The chemical problem at this site is one of mixed surfaces. A strip of greasy and aromatic side chains lies beside a cluster of arginines, with a few acidic residues and exposed backbone close by. A binder has to cover the first with hydrophobic groups, answer the second with negative charge, and avoid putting the wrong charge in the wrong place. The target is a 4'-phosphopantetheinyl transferase domain-containing protein from Solirubrobacterales bacterium, a family of enzymes that load carrier proteins with a phosphopantetheine arm taken from coenzyme A. The binder is a 65-residue miniprotein. Structures and binding changes alike are a structure prediction model's estimates, not measurements.

Target sequence: MVVSALAVNTDAEGAPQVILLDARANGLDQADLRACARTQGPPSASHVARSYRHPFGLVAWHSEPVGVDIERIERFNAAFAESICTPSERVALGRPAAPDAHIASLWSSKEALAKALGDALRYDPRRLESPMRWPGGAAGPWRAARLPVPAGHTAWVCWRSTRRQGES

Starting design: MKLKSFASFKDLVEYYEENKLPLKILVIEFVKEGKFTKKDYEKLKKVDKDDFNLEDEAEEYLEKN

Here is the predicted structure of the unmutated complex.
């Protein structure tokens, strides 16, 4: 089974390796895309994260905890935004129109972080600040970066940084 | 948003889809209450069949519970 794959790594030091899978070229459905994604990466990787928004998938590998998320930029209604925003993020959306890309980035970045933390099914997005607002893409040992993905989508990767002795 | 004591997981999924609400919130509430089952997961996958984005996490949860 063949899928188009492209490296979409970030420039950040020690960042995970990330690939984008594109099911369009071979007409792969979601099941085929997921099957391809599960065969990606070295079998010895300590941590693997996957995310799908057909026709795209992301796979990330890292020596430390990692999370990745891809989302479509849709027309989000106010109820959607309210369900995923902290009070301060919601106040920022009170301007005459937050762009749909911003809402998608808020959501994608929180999902990536929650996956890296191991809390993807337990966190409340209304109580988790988006890592897109982290100065320098960092908060404590955690790192976040936006990934280059095709138009109409946004994606984020979050990972735990490795400890650096005497070099930083 | 509070989940009311009404309708099945399927009915709540339909409500969330009709109102364009994030299905993730429904899952989180059911997990929080210990009510998220393999049957619920399979129903969710049918609704979001092309785009289900939590497969690894849901499968890990269901294996442990």
């Amino acid at each position: 089974m063949v899928v188009s794959a492209l490296a979409v790594n970030t420039d950040a030091e020690g960042a995970p390796q990330v690939i984008l899978l594109d099911a369009r070229a071979n007409g792969l459905d979601q099941a085929d895309l997921r099957a391809c994604a599960r065969t990606q990466g070295p079998p010895s990787a300590s941590h693997v994260a996957r995310s799908y928004r057909h026709p795209f998938g992301l796979v990330a590998w890292h020596s430390e905890p990692v999370g990745v998320d891809i989302e479509r930029i849709e027309r989000f209604n106010a109820a959607f935004a309210e369900s995923i925003c902290t009070p301060s993020e919601r106040v920022a959306l009170g301007r005459p129109a937050a762009p749909d890309a911003h809402i998608a980035s808020l959501w994608s970045s929180k999902e990536a972080l929650a996956k890296a933390l191991g809390d993807a099914l337990r966190y409340d997005p209304r109580r988790l600040e988006s890592p897109m607002r982290w100065p320098g893409g960092a908060a404590g040992p955690w790192r976040a970066a936006r990934l280059p993905v095709p138009a109409g989508h946004t994606a984020w990767v979050c990972w735990r940084s490795t400890r650096r002795q005497g070099e930083s | 948003m509070k989940l009311k004591s009404f309708a099945s997981f399927k009915d709540l999924v339909e409500y969330y889809e009709e109102n364009k609400l994030p299905l993730k919130i429904l899952v989180i509430e059911f997990v929080k209450e210990g009510k998220f089952t393999k049957k619920d997961y399979e129903k969710l996958k049918k609704v979001d069949k092309d785009d289900f984005n939590l497969e690894d996490e849901a499968e890990e949860y269901l294996e442990k519970n």

In the starting model, the binder met the target mainly through helix 2, helix 4 and the loops before them. From helix 2, the binder's K24 paired with the target's E111, while I25, I28 and V31 covered P125, L121 and Y123. From helix 4, the binder's E55, D56 and E59 faced the target's R34, R38 and R50, and N53 hydrogen-bonded around S51 and Y52. The loop residues L21 and P22 rested on A79, F80 and S83. Each mutant below was compared with the best design so far, which at first was this one.

The first mutant carried V31->G, on helix 2, and computed binding went down by a large margin. V31 had been resting on the target's L121. The model found no reliable placement for the glycine mutant, so there are no new contacts to read. A likely reason is that glycine has no side chain to offer a hydrophobic neighbor. The starting design remained the best design so far.

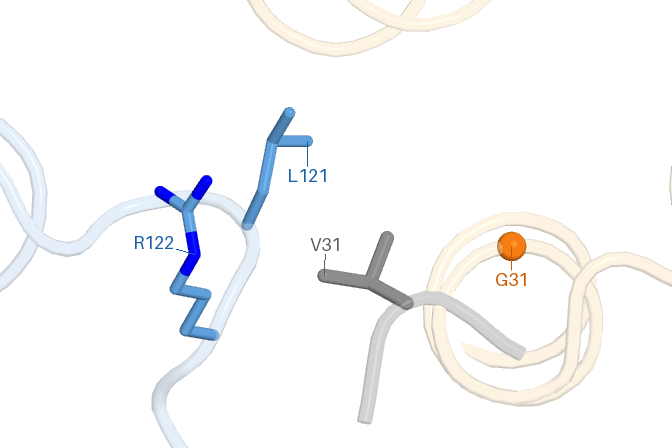
V31->G near the target's L121 and R122, with the old side chain in gray, the new one in orange and the target's residues in blue. Each close-up shows one of several predicted models, with close polar atoms joined by dashes; a bond that most other predictions lack is treated as absent in the text.

Next came L21->F, in the loop before helix 2. Computed binding went down, though less drastically. L21 had touched the target's A79, and F21 kept that contact and added S83. The binder's K24 also shifted, giving up its hydrogen bond to the backbone of A120 and coming close to the like-charged R53, though it gained a salt bridge with E71. The larger ring probably fitted less comfortably here, despite its extra contact. The swap was not kept.

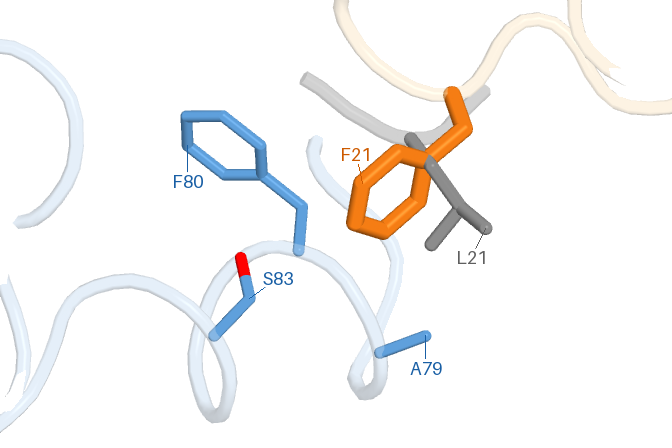
L21->F near the target's A79, F80 and S83.

K24->R, on helix 2, left computed binding about where it was. K24 had made a salt bridge with the target's E111, lain against W107 and L121, and hydrogen-bonded to the backbone of A120. R24 held on to the salt bridge and W107 but lost the contacts with A120 and L121. Arginine carries the same positive charge, which may be why so little changed. With no gain, the lysine stayed.

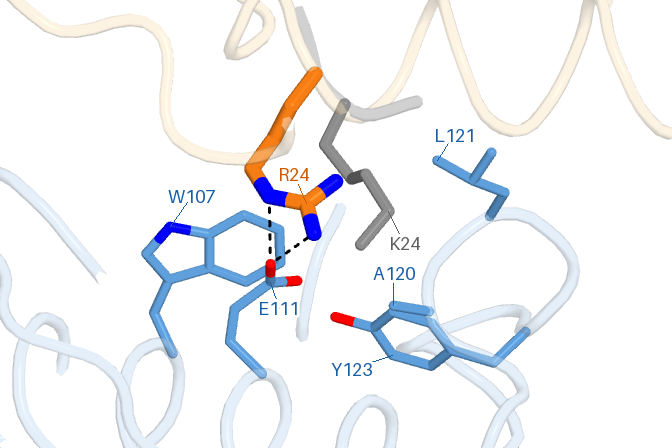
K24->R near the target's W107, E111, A120, L121 and Y123.

P22->L, in the same loop as L21, sent computed binding sharply down. P22 had sat against the target's F80 and S83, and the leucine mutant had no dependable pose in the model. Leucine is hydrophobic too, so greasiness alone does not seem to be enough; proline's rigidity may be what the loop needed. The best design so far was still the starting one.

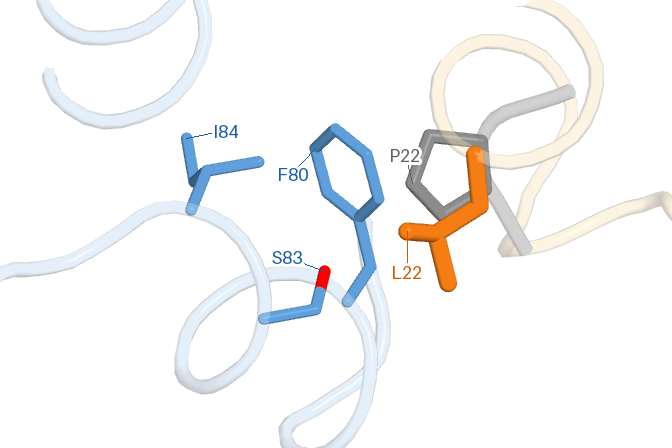
P22->L near the target's F80, S83 and I84.

With D50->Q, in the loop before helix 4, there was no real change in computed binding. D50 had used its backbone, not its side chain, to hydrogen-bond with the target's Q30. Q50 also bonded through its backbone, now to R53. Since neither side chain made a steady contact, a muted response is unsurprising. The swap was not carried forward.

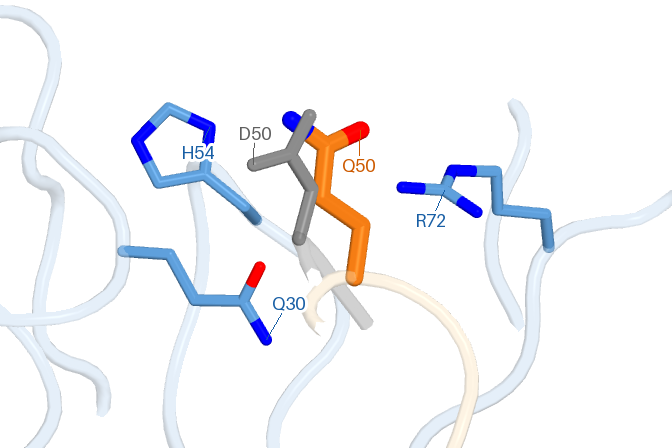
D50->Q near the target's Q30, H54 and R72.

For E59->W, on helix 4, computed binding dropped a long way. E59 had formed a salt bridge with the target's R38. The tryptophan mutant gave no trustworthy pose, so its own contacts are unknown. The swap replaced a charged side chain with a bulky, neutral aromatic one, and either change could have hurt. E59 stayed.

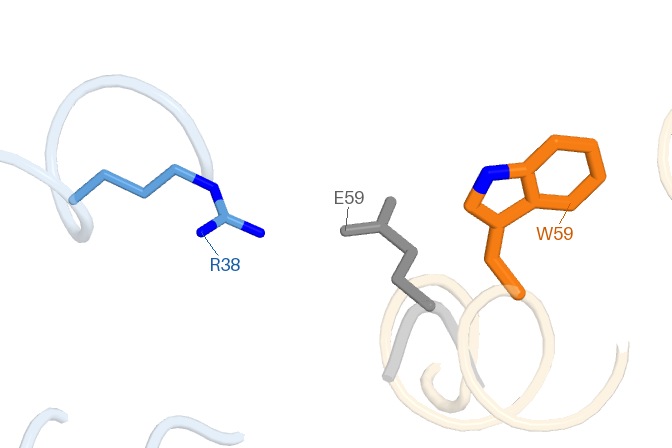
E59->W near the target's R38.

K32->N, near the end of helix 2, came next, and computed binding went up. K32 had made no steady contact, whereas N32 lay against the target's R122 and its side chain hydrogen-bonded to that residue's backbone. Asparagine is polar but uncharged, so it probably suits a spot beside an arginine better than lysine does. Elsewhere the binder's K24 moved to salt bridges with D69 and E71, came near R53, and lost its bond to the backbone of A120. This mutant became the best design so far, and N32 was carried forward.

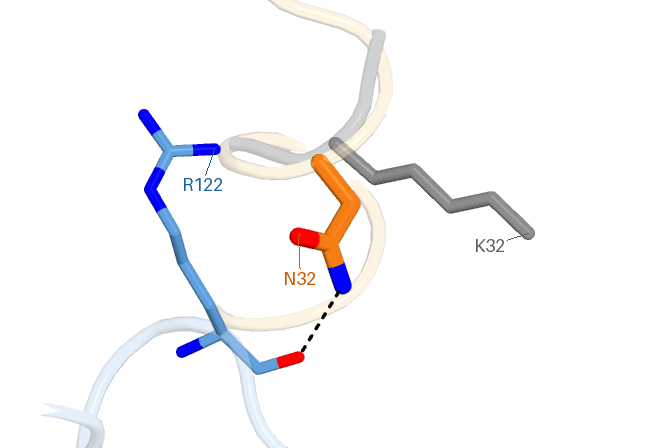
K32->N near the target's R122.

The next mutant paired two swaps, L21->E in the loop before helix 2 and E55->N on helix 4. Computed binding fell heavily. L21 had touched the target's A79, and E55 had made salt bridges with R34 and R38. No reliable pose came out for the pair. One swap put a charge where a hydrophobic side chain had been, and the other removed a charge facing arginines. Both are plausible causes, but the pair cannot say which mattered. Neither was kept.

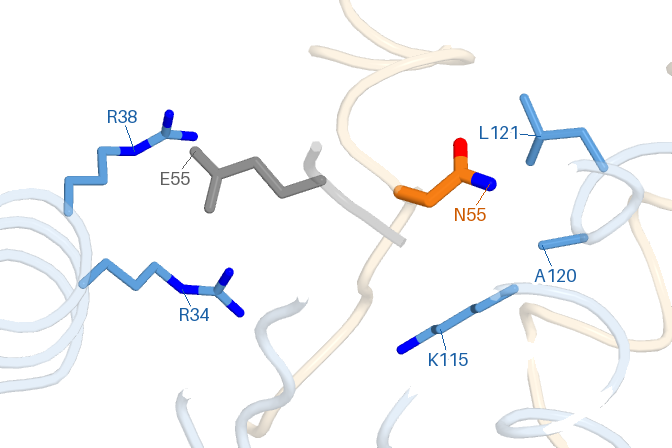
E55->N, laid onto the earlier design's pose, near the target's R34, R38, K115, A120 and L121.

Another pair followed, D50->F in the loop before helix 4 and E57->D on that helix, and computed binding went up. The backbone of D50 had bonded to the target's Q30, while F50 had no steady contact. E57 had lain against K115 and L121; D57 touched A120 and L121 instead, and sat near the like-charged E111. The whole pose shifted, and the binder's K24 recovered its contacts with E111, L121 and the backbone of A120 while leaving R53 and D69. That recovery may have helped, but the gain cannot be assigned to either swap. Both were carried forward in the new best design so far.

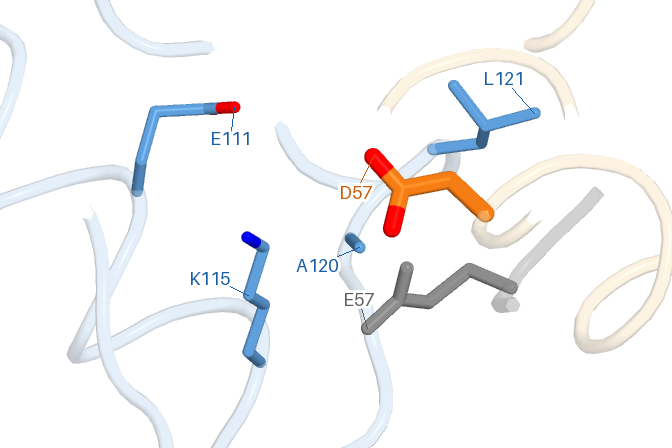
E57->D near the target's E111, K115, A120 and L121.

D56->S, on helix 4, took computed binding far down. In the best design so far, D56 made salt bridges with the target's R34 and R38 and a hydrogen bond to Y52. S56 had no steady contact at all. The binder's N53 picked up a hydrogen bond to S51, and K24 reached W107, but neither made up the loss. Serine is polar but has no charge to set against two arginines, which probably explains the fall. D56 was retained.

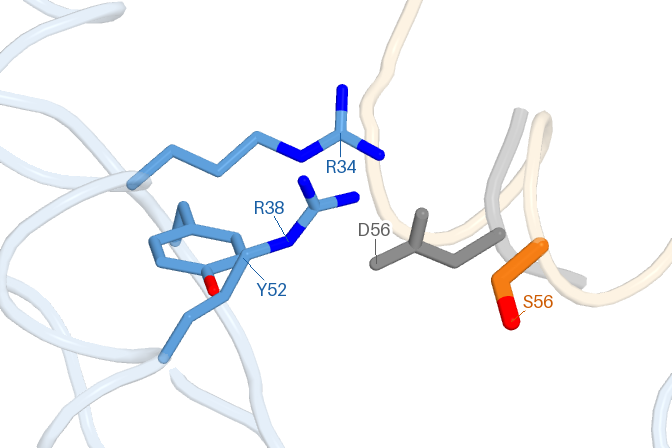
D56->S near the target's R34, R38 and Y52.

The same position was then given alanine, D56->A, and again computed binding went down severely. The salt bridges with the target's R34 and R38 and the hydrogen bond to Y52 all vanished, leaving A56 with only a faint touch on R34. The binder's N53 gained the same contacts with S51 as before. Alanine is small, neutral and nonpolar, so it had no means of replacing the acid. The best design so far did not change.

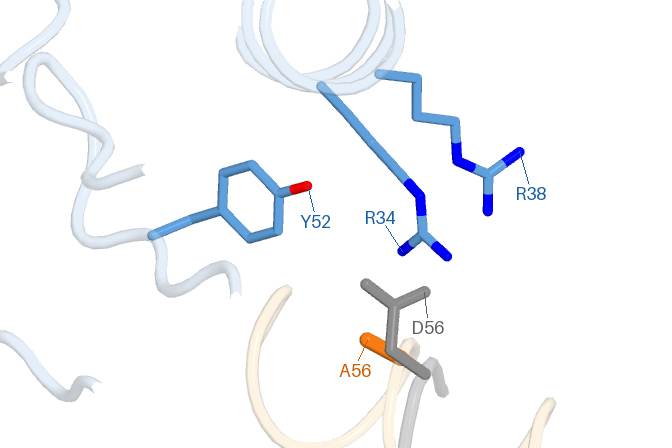
D56->A near the target's R34, R38 and Y52.

K24->R was tried once more, now alongside N32, F50 and D57, and computed binding again stayed about level. R24 kept the salt bridge with the target's E111 and the contact with L121, and added W107, but lost the bond to the backbone of A120. The binder's Y61 also let go of L121 and R122. As before, the shared positive charge is the likeliest reason for so small an effect. The lysine stayed.

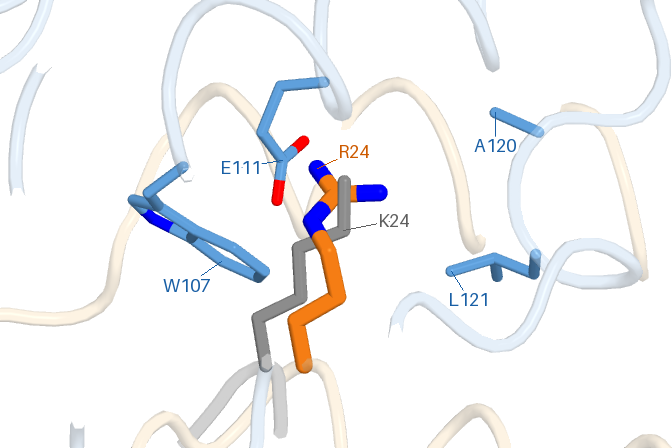
K24->R near the target's W107, E111, A120 and L121.

N53->F, at the start of helix 4, cost a great deal of computed binding. The side chain of N53 had hydrogen-bonded to the backbone of the target's Y52 and lain against that residue. The model could not place the phenylalanine mutant with any confidence. Phenylalanine's side chain cannot form that hydrogen bond, which is a reasonable explanation. N53 was kept.

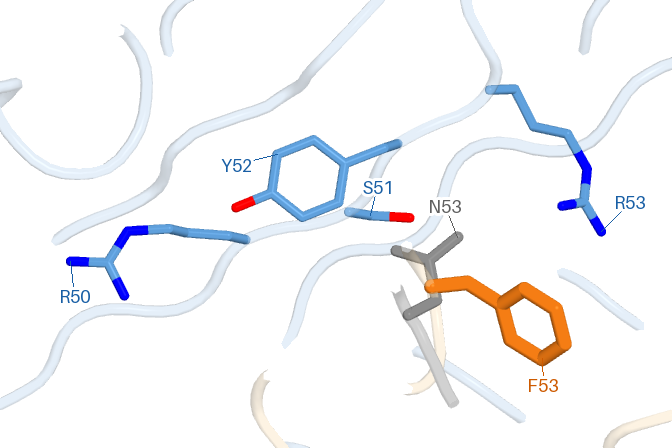
N53->F near the target's R50, S51, Y52 and R53.

At D56 once more, D56->L also brought a large drop in computed binding. Unlike alanine, L56 did find neighbors, resting against the target's R50 and Y52. It still lost both salt bridges and the hydrogen bond. Hydrophobic contact seems a poor substitute for negative charge beside these arginines. The aspartate remained in the best design so far.

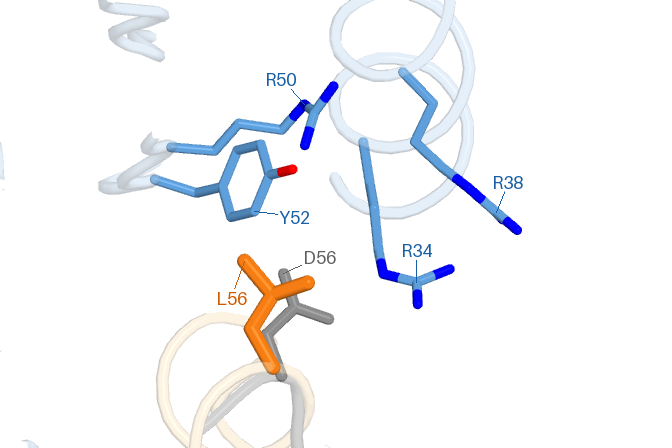
D56->L near the target's R34, R38, R50 and Y52.

N19->Y lies at the end of helix 1, and with it computed binding went down. Neither N19 nor Y19 had a steady contact with the target in these models, so the contacts do not explain the result. N19 stayed in place.

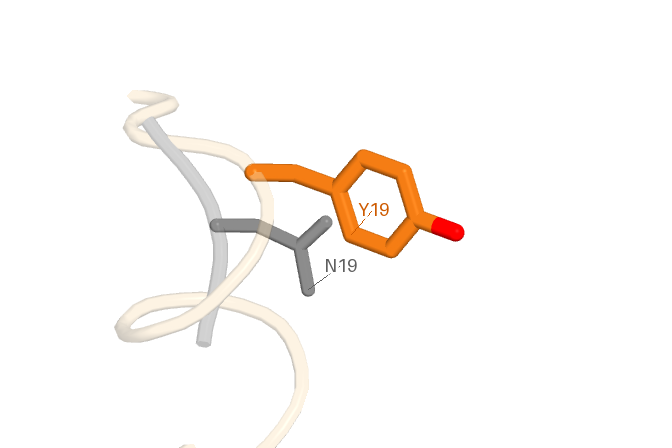
N19->Y, with no target residue close enough to be drawn.

A milder swap on helix 2, I28->V, also lowered computed binding. I28 had covered both the target's L121 and Y123, while V28 reached only L121. Valine is one carbon smaller, and that probably cost the contact with the tyrosine. The binder's K24 gained W107, without rescuing the mutant. Isoleucine was retained.

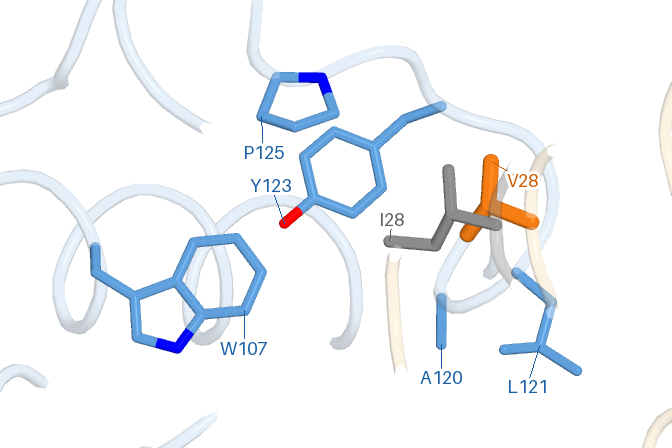
I28->V near the target's W107, A120, L121, Y123 and P125.

Two swaps were then made together, K2->R near the start of the chain and Y61->G on helix 4, and computed binding went down steeply. K2 had made only a glancing contact with the target's R126, and R2 made none that lasted. Y61 had lain across L121 and R122, and G61 kept just a trace of L121. Losing the aromatic side chain removed more contact than the change at K2, but the two effects were not separated. Neither swap was kept.

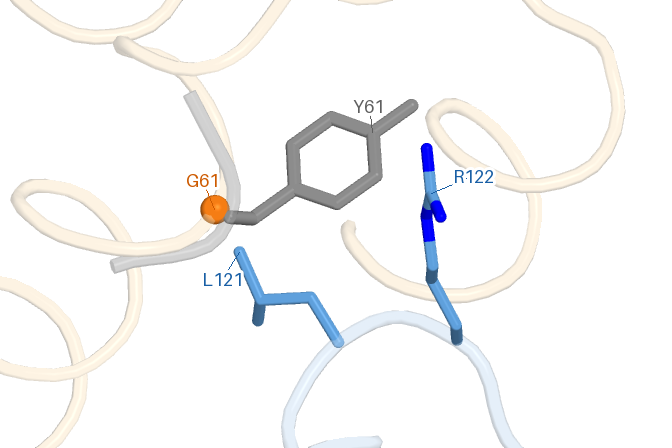
Y61->G near the target's L121 and R122.

For D48->A, in the loop before helix 4, computed binding went up. Neither D48 nor A48 had a steady contact with the target. The binder's K24 gained W107, while E59 lost its salt bridge with R38. These small changes do not clearly explain the gain. A48 was carried forward, giving a new best design so far.

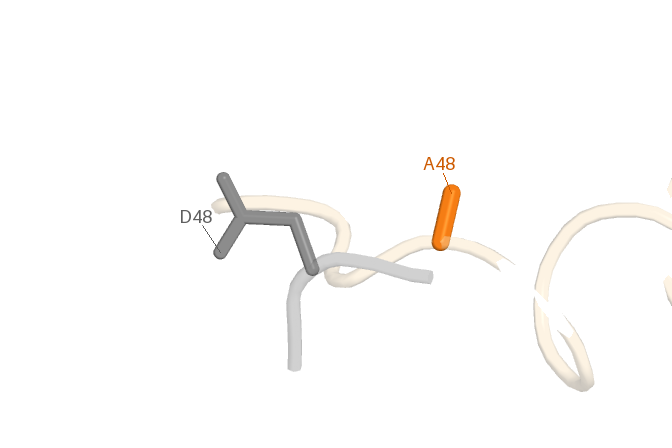
D48->A, with the old binder laid onto the new pose and no target residue close enough to be drawn.

D56->S was then repeated in this newer design, and once again computed binding went far down. The salt bridges with the target's R34 and R38 and the hydrogen bond to Y52 were replaced by a slight touch on R34. The binder's F50 gained a contact with Q30, but D51 lost its salt bridge with R53 and I25 left P125. The missing charge remains the simplest explanation. D56 stayed.

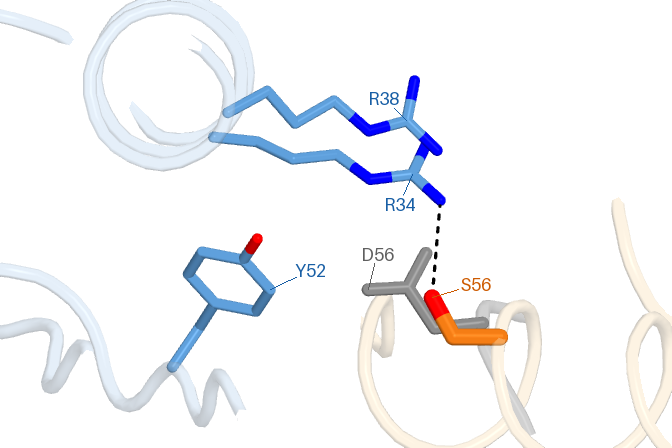
D56->S near the target's R34, R38 and Y52.

The overall best was therefore the D48->A mutant, which carried K32->N, D50->F, E57->D and D48->A together. Its computed binding was far above that of the starting design, and its interface was modelled with confidence.

Final design: MKLKSFASFKDLVEYYEENKLPLKILVIEFVNEGKFTKKDYEKLKKVAKFDFNLEDDAEEYLEKN

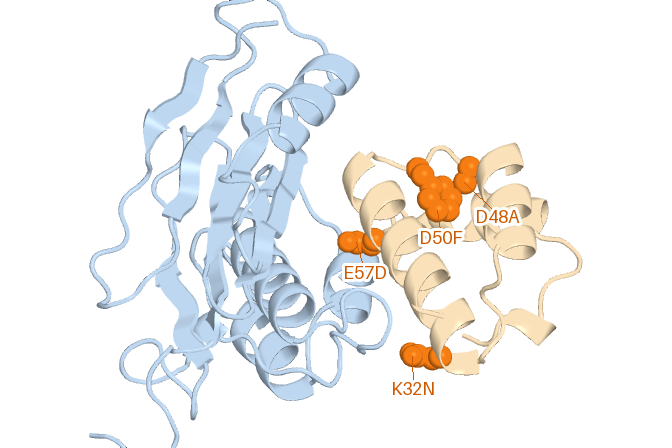
The whole final complex, with the target in pale blue, the binder in pale orange and the side chains that differ from the start as orange spheres.

Taken together, the predictions favor a binder that matches each patch of this target in kind. Facing the target's R34 and R38, position 56 wants an acid: serine, alanine and leucine all failed badly there in the models. E55 faces the same arginines and is probably worth keeping, though its only swap came paired with another. Position 53 favors a side chain that can hydrogen-bond to the backbone of Y52, as asparagine does and phenylalanine cannot.

Over the target's L121 and Y123, helix 2 needs hydrophobic bulk, with valine at 31 and isoleucine at 28; trimming either one was predicted to hurt. Y61 probably helps cover L121 and R122, but its loss was tested only together with K2->R. Position 24 wants a positive charge near the target's E111, and lysine and arginine served about equally well. At position 32, beside R122, neutral asparagine was favored over lysine.

In the loop before helix 2, the predictions favor proline at 22 and leucine at 21, where phenylalanine was worse and glutamate was tried only in a failing pair. Tryptophan at 59 is best avoided, but the salt bridge from E59 to R38 may not be essential, since it was absent from the best model. F50 and D57 are supported only as a pair. The preferences for A48 and N19 come without a contact to explain them, so they are best treated as observations about this design, not as rules for the site.